The target is the regulatory protein RecX from Actinomycetota.

Target sequence: MAHLKKRGIEDDIAHATIFRLQEAGLINDAEFAKAWTQSRHNSKKLSKRIIAGELRVRGVDQNSIDEALEEIDSEDEYRMAFSLAMKKYATMSRLEADVQIRRIQSLLQRKGFGFDIIGRVIRELDIHSGEQR

Starting antibody Fv (heavy chain H: and light chain L:, each numbered sequentially): VH: EVQLVESGGGLVQPGGSLRLSCAASGFTFSDYYMHWVRQAPGKGLEWVASIFQDGSRTYYADSVKGRFTISADTSKNTAYLQMNSLRAEDTAVYYCARLEFPEDPDHDYWGQGTLVTVSS VL: DIQMTQSPSSLSASVGDRVTITCRASQSIGLSLAWYQQKPGKAPKLLIYSASKLQSGVPSRFSGSRSGTDFTLTISSLQPEDFATYYCQQRLVLPLTFGQGTKVEIK

In silico complex, binder last:
């Protein structure tokens, strides 16, 4: 808990600093896109698709967006999705397996993860009702 | 009442093009995947393409990659399938469907289908 | 890709019979399995979701079960309106894949 509180304060400072640098003209769109992407991905666990949307709304050109997002590989995105799913799963021990699966899928979909990542996470969690032979 | 209605099917020659539409009513066209599934005459069901409703993610079956393009217009609650370079094996009834990862299973919906015939 | 192997491809049965249709996934899909009924000229109709859950409005004579990657649709007492083609479908990963279908015919 103390580590998460400290990290949250540092992330807020980083976001504000990135904004101030762009406002002052001290960083260009490409530099802003990279800094923003790393901050949003690492601190808020946002997917590449959501980060791309944030950058487009701010008027960043597509080449700068693409370059910034290339630094996030598919395994990192999977690990982030899996971490979120595990946290959600831990809160649902009393629910039936089909409900657990659907809620995890809904969470990951709302966070902007793709069908391929979501399916992989659900398979790796290996959630079932205990129906075995 | 939730409805999905396909349109735009018809007869077309090999190499031709068609655009299918899937008009949705009775729910907001957002935050869900829409799918196109086809069924050749006398055959089973085959997935064709999927789109996340804001257009940010699209997926295609290998059999149609490079020839078909799925898109959506959230302001019209409509999904589209642009089919180019059509072949005889694309002849099928095309269904649009909302097949969800929802907490509410009542959100699984199919349209009535629209027939595409690719023939000389 | 996950292959869905459905059997039998067809069967003949009488009203009142117990009918069993099976579907095997080539890889683990957990509970992400649906069963559909389709009549000629109509769209597929969802019967069972999450392997064993009965869709609203579907008669209780329909049931689904899972053992590992093996899934079963059972009709406990076949009715005249149950003569149709049945499909299983996995919906965990793309491509979404269907069994080849089972045609249930009146004897």
């Amino acid at each position: 808990m103390a580590h998460l509180k400290k990290r949250g304060i540092e992330d807020d400072i980083a976001h504000a600093t990135i904004f101030r640098l762009q406002e002052a003209g001290l960083i260009n769109d490409a530099e802003f896109a990279k800094a923003w992407t790393q901050s949003r991905h690492n601190s808020k666990k946002l997917s590449k698709r959501i980060i791309a949307g944030e950058l487009r709304v701010r008027g960043v050109d597509q080449n700068s967006i693409d370059e910034a997002l290339e630094e996030i590989d598919s395994e990192d995105e999977y690990r982030m999705a899996f971490s979120l799913a595990m946290k959600k799963y831990a809160t649902m021990s009393r629910l039936e397996a089909d409900v657990q699966i659907r809620r995890i899928q809904s969470l990951l979909q709302r966070k902007g993860f793709g069908f391929d990542i979501i399916g992989r996470v659900i398979r790796e969690l290996d959630i079932h009702s205990g129906e075995q032979r | 009442e939730v409805q999905l209605v396909e349109s735009g099917g018809g007869l077309v020659q090999p190499g031709g093009s068609l655009r299918l539409s899937c008009a949705a009513s009775g729910f907001t066209f957002s935050d869900y995947y829409m799918h196109w599934v086809r069924q050749a005459p006398g055959k089973g069901l085959e997935w064709v393409a999927s789109i996340f409703q804001d257009g940010s993610r699209t997926y295609y079956a290998d059999s149609v990659k490079g020839r078909f393009t799925i898109s959506a217009d959230t302001s019209k609650n409509t999904a589209y399938l642009q089919m180019n370079s059509l072949r005889a094996e694309d002849t099928a009834v095309y269904y649009c469907a909302r097949l969800e990862f929802p907490e509410d299973p009542d959100h699984d919906y199919w349209g009535q289908g629209t027939l595409v015939t690719v023939s000389s | 890709d996950i292959q869905m192997t459905q059997s039998p491809s067809s069967l003949s049965a009488s009203v009142g019979d117990r009918v069993t249709i099976t579907c095997r996934a080539s890889q683990s899909i957990g509970l992400s399995l649906a069963w559909y009924q389709q009549k000629p000229g109509k769209a597929p109709k969802l019967l069972i979701y999450s392997a064993s859950k009965l869709q609203s409005g579907v008669p209780s004579r329909f049931s689904g079960s899972r053992s590992g990657t093996d899934f079963t649709l059972t009709i406990s007492s076949l009715q005249p309106e149950d003569f149709a083609t049945y499909y299983c479908q996995q919906r965990l990963v793309l491509p979404l894949t269907f069994g080849q279908g089972t045609k249930v015919e009146i004897k």

All structures and outcomes here are a model's predictions, not laboratory measurements.

## Mutant 1: H:Tyr33

Phenylalanine was put in place of H:Tyr33, a CDR-H1 residue that lay against target Gln109 and Phe115. Set against the starting design, the mutant's predicted binding was inferior, and it was dropped. It could not be placed reliably on the target. The replacement removed only a hydroxyl, so that group may matter, although the contacts did not show how.

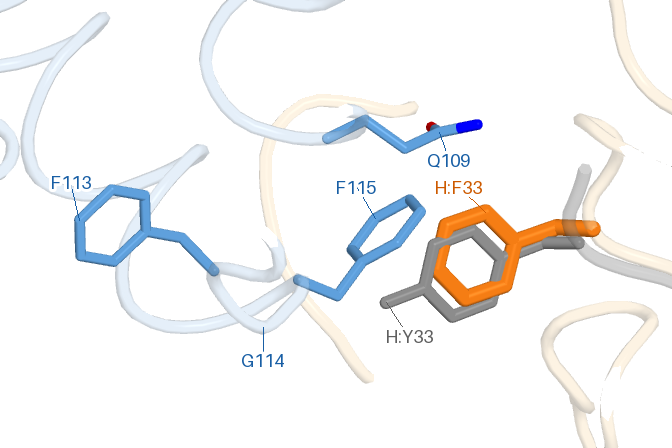
Phenylalanine in place of H:Tyr33, overlaid on the earlier pose near Gln109 and Phe115, with the old side chain gray, the new one orange and target residues blue. These views use one predicted model apiece and draw its polar contacts as dashes; the description keeps to bonds found in a majority of the models.

## Mutant 2: L:Gly30

Alanine went in place of L:Gly30 in CDR-L1, which had no consistent target contact. With it, the binder was predicted to bind better, and this became the best design so far. The new methyl group grazed target Ile101 and Ile122. It may have added a little hydrophobic contact or steadied the loop.

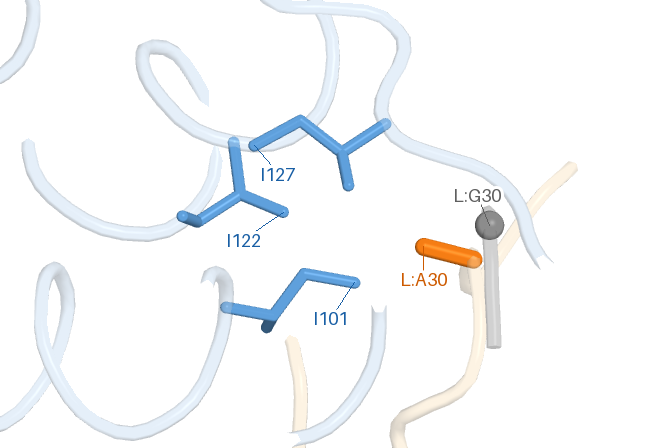
Alanine in place of L:Gly30, with target Ile101, Ile122 and Ile127.

## Mutant 3: H:Tyr59

This mutant had phenylalanine in place of H:Tyr59 in CDR-H2. The tyrosine rested on target Phe115 and hydrogen-bonded to its backbone. Benchmarked against the best design so far, the mutant ranked lower for predicted binding and was discarded. The phenylalanine made no stable contact, while H:Phe52 lost target Gln109 and H:Arg57 lost target Phe113. The hydroxyl had probably anchored the loop.

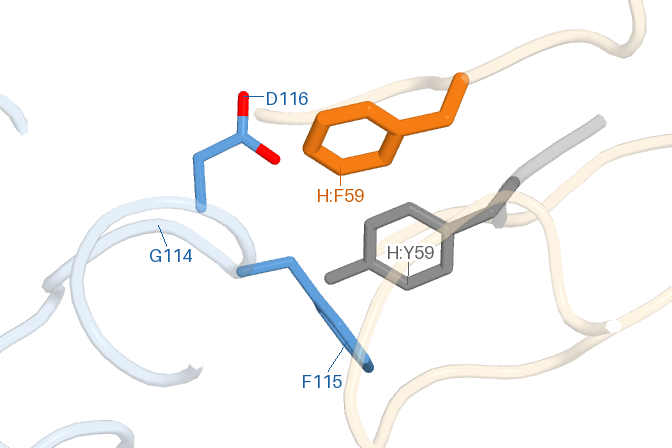
Phenylalanine in place of H:Tyr59, with target Gly114, Phe115 and Asp116.

## Mutant 4: H:Asp31

Tyrosine was tried in place of H:Asp31 in CDR-H1, which touched target Arg110 and made a backbone hydrogen bond to target Gln109. The modelled interaction was essentially preserved, and the aspartate stayed. Tyrosine kept both contacts, plausibly because a backbone bond depends little on the side chain.

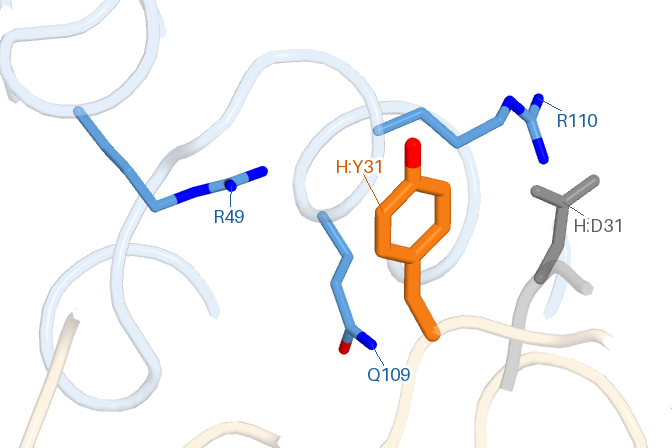
Tyrosine in place of H:Asp31, with target Arg49, Gln109 and Arg110.

## Mutant 5: L:Ser50

Glutamate was put in place of L:Ser50, a CDR-L2 residue that brushed target Asp98 and Arg102. In the prediction, this binder performed like the best design so far, and it was not kept. The glutamate lay against Arg102 without forming a salt bridge. L:Ser32 gained a hydrogen bond to target Gln105, but L:Lys53 lost its salt bridge to target Glu96. These and other shifts may have cancelled out.

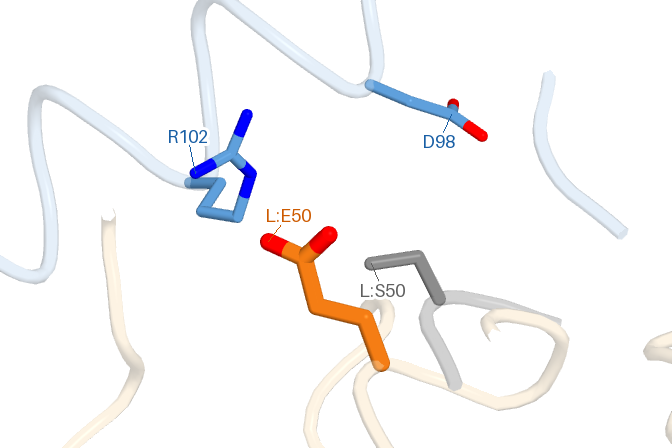
Glutamate in place of L:Ser50, with target Asp98 and Arg102.

## Mutant 6: H:Tyr59

Tryptophan went in place of H:Tyr59, which touched target Phe115 and bonded to its backbone. The mutant's computed binding was inferior to that of the best design so far, so tyrosine was retained. Tryptophan still touched Phe115 but lacked the hydrogen bond, and H:Arg57 lost target Phe113 and Gly114. As with phenylalanine, an aromatic ring without the hydroxyl seemed insufficient.

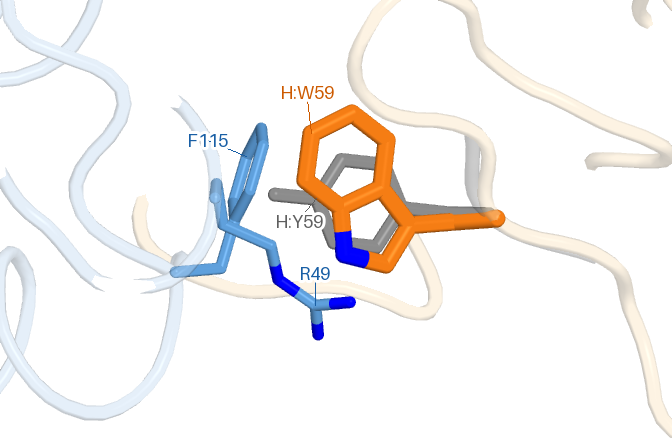
Tryptophan in place of H:Tyr59, with the old binder overlaid on the new pose beside target Arg49 and Phe115.

## Mutant 7: L:Gln27

This mutant carried aspartate in place of L:Gln27, a CDR-L1 residue hydrogen-bonded to target Arg123. It was expected to bind about as well as the best design so far and was not adopted. A salt bridge replaced the hydrogen bond. The cost of stripping water from the charges may have offset their attraction.

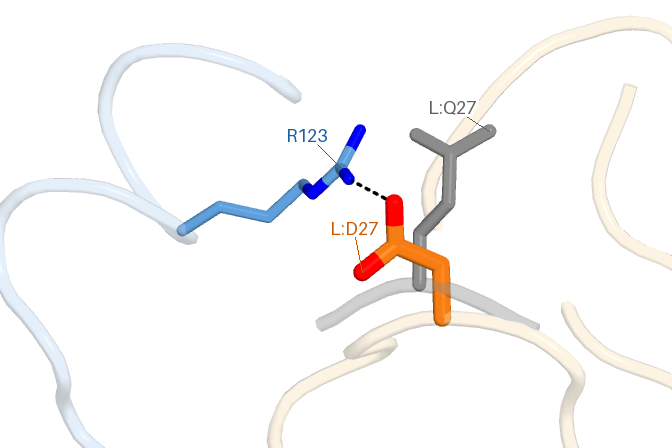
Aspartate in place of L:Gln27, with target Arg123.

## Mutant 8: L:Leu31 and L:Leu96

Methionine was put in place of L:Leu31 in CDR-L1, and glycine in place of L:Leu96 in CDR-L3. The former leucine sat against target Ala97, Asp98 and Ile101, and the latter grazed target Phe115. The mutant ranked far lower for predicted binding, and both replacements were dropped. No dependable binding pose emerged. Methionine may have fitted less snugly, or glycine may have loosened CDR-L3, but their effects could not be separated.

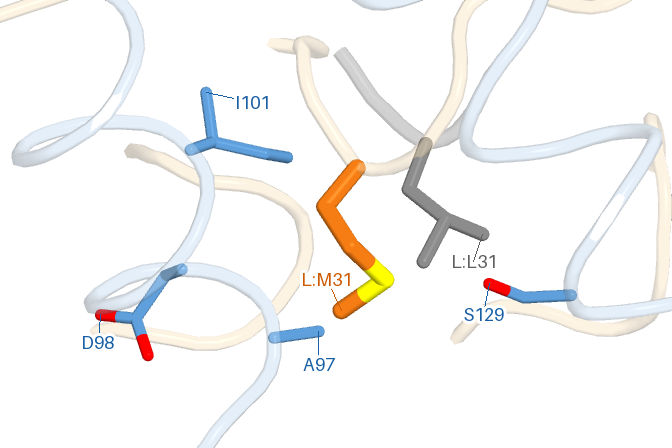
Methionine in place of L:Leu31, with target Ala97, Asp98, Ile101 and Ser129.

## Mutant 9: H:Tyr59 and L:Val93

Phenylalanine in place of H:Tyr59 was paired with isoleucine in place of L:Val93 in CDR-L3. The tyrosine bonded to the backbone of target Phe115, and the valine lightly touched Phe115 and target Gly119. The modelled interaction was undermined, and neither replacement was kept. Isoleucine settled against Gly119, but phenylalanine again lost its hold, and H:Arg57 lost its hydrogen bond to the target Gly112 backbone. Phenylalanine alone had already lowered predicted binding, so isoleucine need not have been to blame.

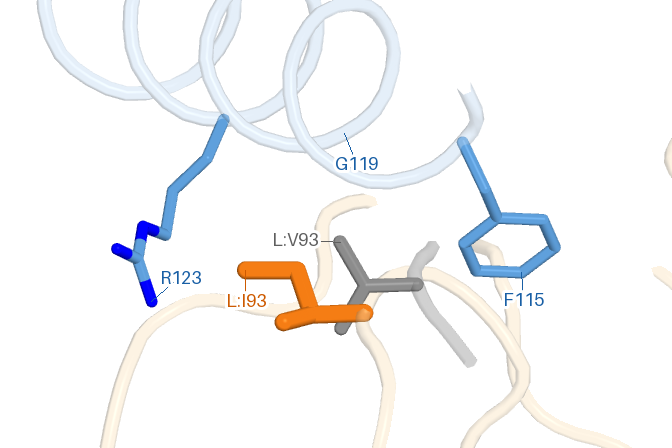
Isoleucine in place of L:Val93, with target Phe115, Gly119 and Arg123.

## Mutant 10: L:Leu94

Isoleucine was tried in place of L:Leu94, a CDR-L3 residue resting on target Phe115. This binder was predicted to perform like the best design so far, and leucine stayed. Isoleucine kept the Phe115 contact while some others shifted, suggesting that either branched hydrophobic side chain could serve.

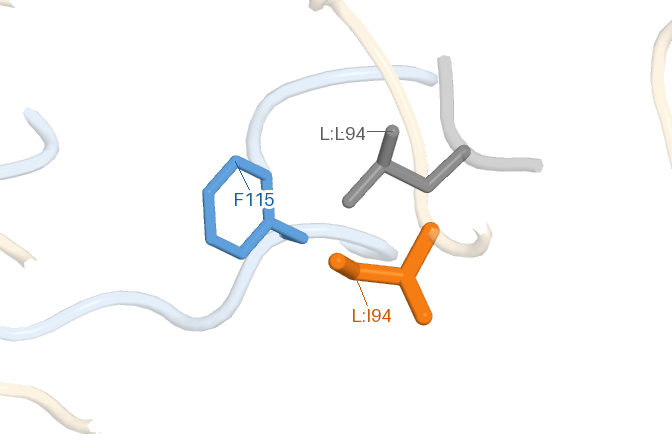
Isoleucine in place of L:Leu94, with target Phe115.

## Mutant 11: L:Leu92

Proline went in place of L:Leu92 in CDR-L3, which lay across target Gly119, Ile122 and Arg123. Set against the best design so far, the mutant was far inferior in predicted binding and was discarded. The model found no convincing placement for it. Proline has less reach and constrains the backbone, so it may have both vacated the patch and distorted the loop.

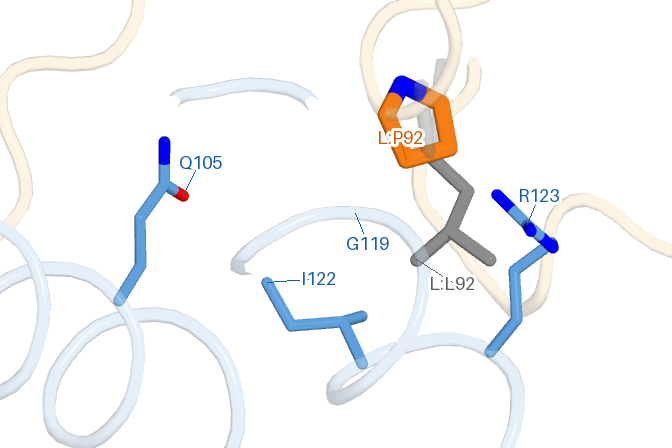
Proline in place of L:Leu92, with target Gln105, Gly119, Ile122 and Arg123.

## Mutant 12: L:Leu92

Phenylalanine was put in place of the same L:Leu92, the contact for target Gly119, Ile122 and Arg123. With it, the binder was expected to bind worse, so leucine was retained. The ring touched the same residues, but H:Tyr59 lost its hydrogen bond to the target Phe115 backbone. The extra bulk may have nudged the binder out of position.

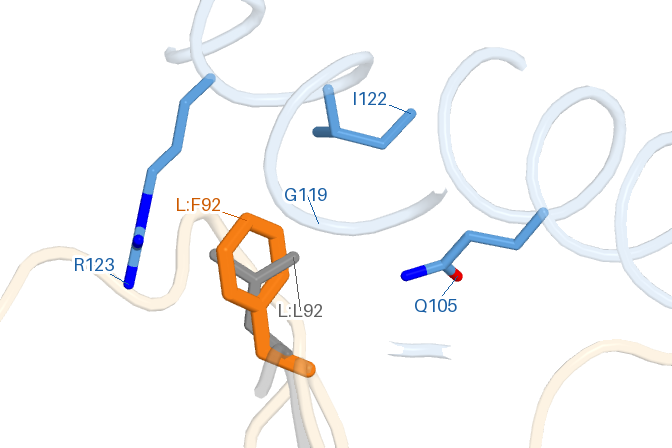
Phenylalanine in place of L:Leu92, with target Gln105, Gly119, Ile122 and Arg123.

## Mutant 13: H:Phe101 and L:Ser28

This mutant combined aspartate in place of H:Phe101 in CDR-H3 with glycine in place of L:Ser28 in CDR-L1. The phenylalanine touched target Gln105 and Phe115, and the serine's backbone hydrogen-bonded to target Arg123. The mutant ranked higher for predicted binding and became the best design so far. Glycine kept the backbone bond, while aspartate had no lasting target contact. The contacts did not explain the gain, and neither replacement could be credited alone.

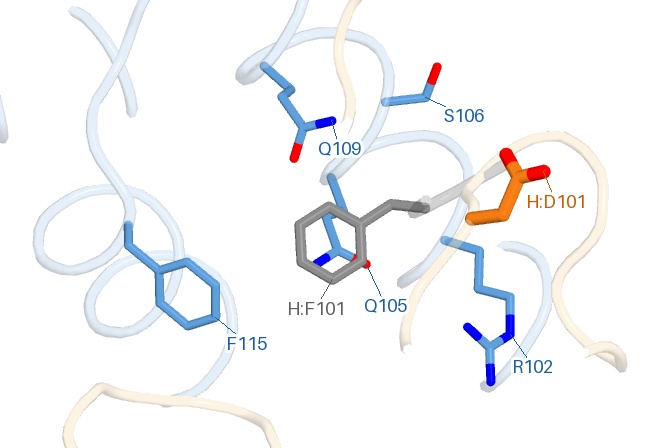
Aspartate in place of H:Phe101, with target Arg102, Gln105, Ser106, Gln109 and Phe115.

## Mutant 14: L:Val93

Leucine went in place of L:Val93, which only skimmed target Phe115, Gly119 and Arg123. The modelled interaction was strengthened, and the replacement was carried forward. Leucine sat against target Asp116 and Gly119. Nearby, L:Leu94 gained a backbone hydrogen bond to Asp116, and L:Gln27 and L:Leu92 engaged Arg123. The longer side chain probably seated CDR-L3 better on this helix.

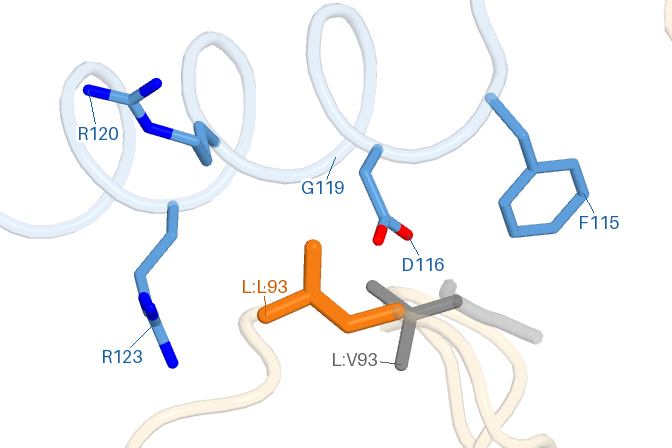
Leucine in place of L:Val93, with target Phe115, Asp116, Gly119, Arg120 and Arg123.

## Mutant 15: L:Leu94

Arginine was put in place of L:Leu94, which now touched target Phe115 and Asp116 and bonded to the latter through its backbone. In the prediction, this binder underperformed the best design so far by a wide margin, and it was dropped. Arginine only grazed Asp116, with no salt bridge, and lost both Phe115 and the backbone bond. L:Gly28 also lost its bond to target Arg123. Since isoleucine had been tolerated, the position probably needs a compact hydrophobic side chain.

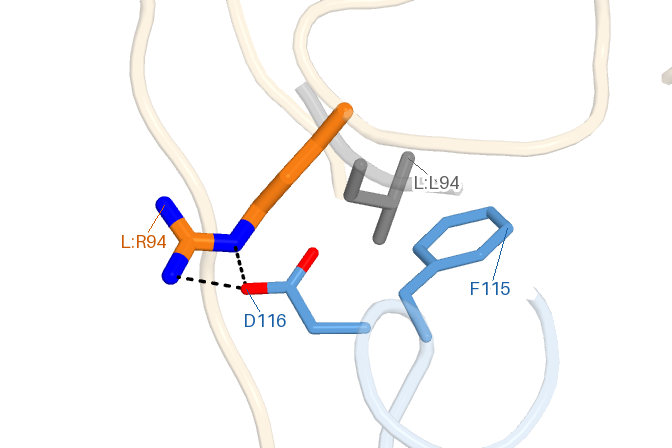
Arginine in place of L:Leu94, with target Phe115 and Asp116.

## The resulting design

The best design overall was mutant 14, carrying H:Asp101, L:Gly28, L:Ala30 and L:Leu93. Its predicted binding was far better than that of the starting design, and its interface was modelled with moderate confidence.

Final sequence: VH: EVQLVESGGGLVQPGGSLRLSCAASGFTFSDYYMHWVRQAPGKGLEWVASIFQDGSRTYYADSVKGRFTISADTSKNTAYLQMNSLRAEDTAVYYCARLEDPEDPDHDYWGQGTLVTVSS VL: DIQMTQSPSSLSASVGDRVTITCRASQGIALSLAWYQQKPGKAPKLLIYSASKLQSGVPSRFSGSRSGTDFTLTISSLQPEDFATYYCQQRLLLPLTFGQGTKVEIK

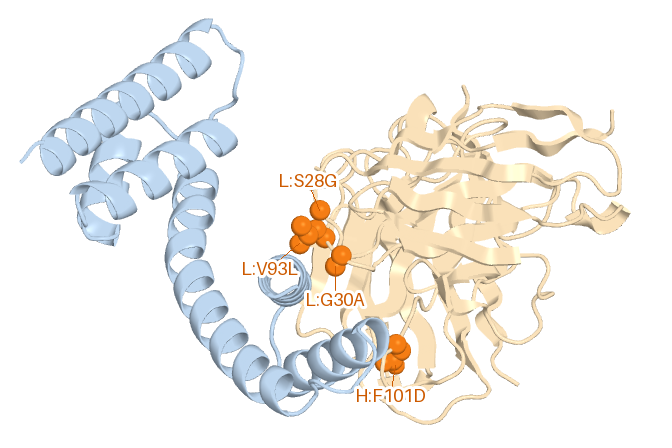
The final complex, with the target pale blue, the binder pale orange and the side chains that differ from the start as orange spheres.

## What the predictions favor

The predictions favored a binder gathered around target Phe115 and the helix running on through Asp116, Gly119, Ile122 and Arg123. On the heavy chain, they preferred tyrosine at H:33 and H:59, the latter apparently for its hydrogen bond to the Phe115 backbone. On the light chain, they favored aliphatic side chains: leucine at L:92 and L:93, leucine or isoleucine at L:94, and alanine over glycine at L:30. L:Leu31 and L:Leu96 also lined the interface, though they were only tested together.

H:31, L:27 and L:50 tolerated the replacements tried, and adding an acid near a target arginine brought no predicted gain. The predictions argued against removing either tyrosine hydroxyl, putting proline or phenylalanine at L:92, or giving up the hydrophobic contact at L:94 for arginine.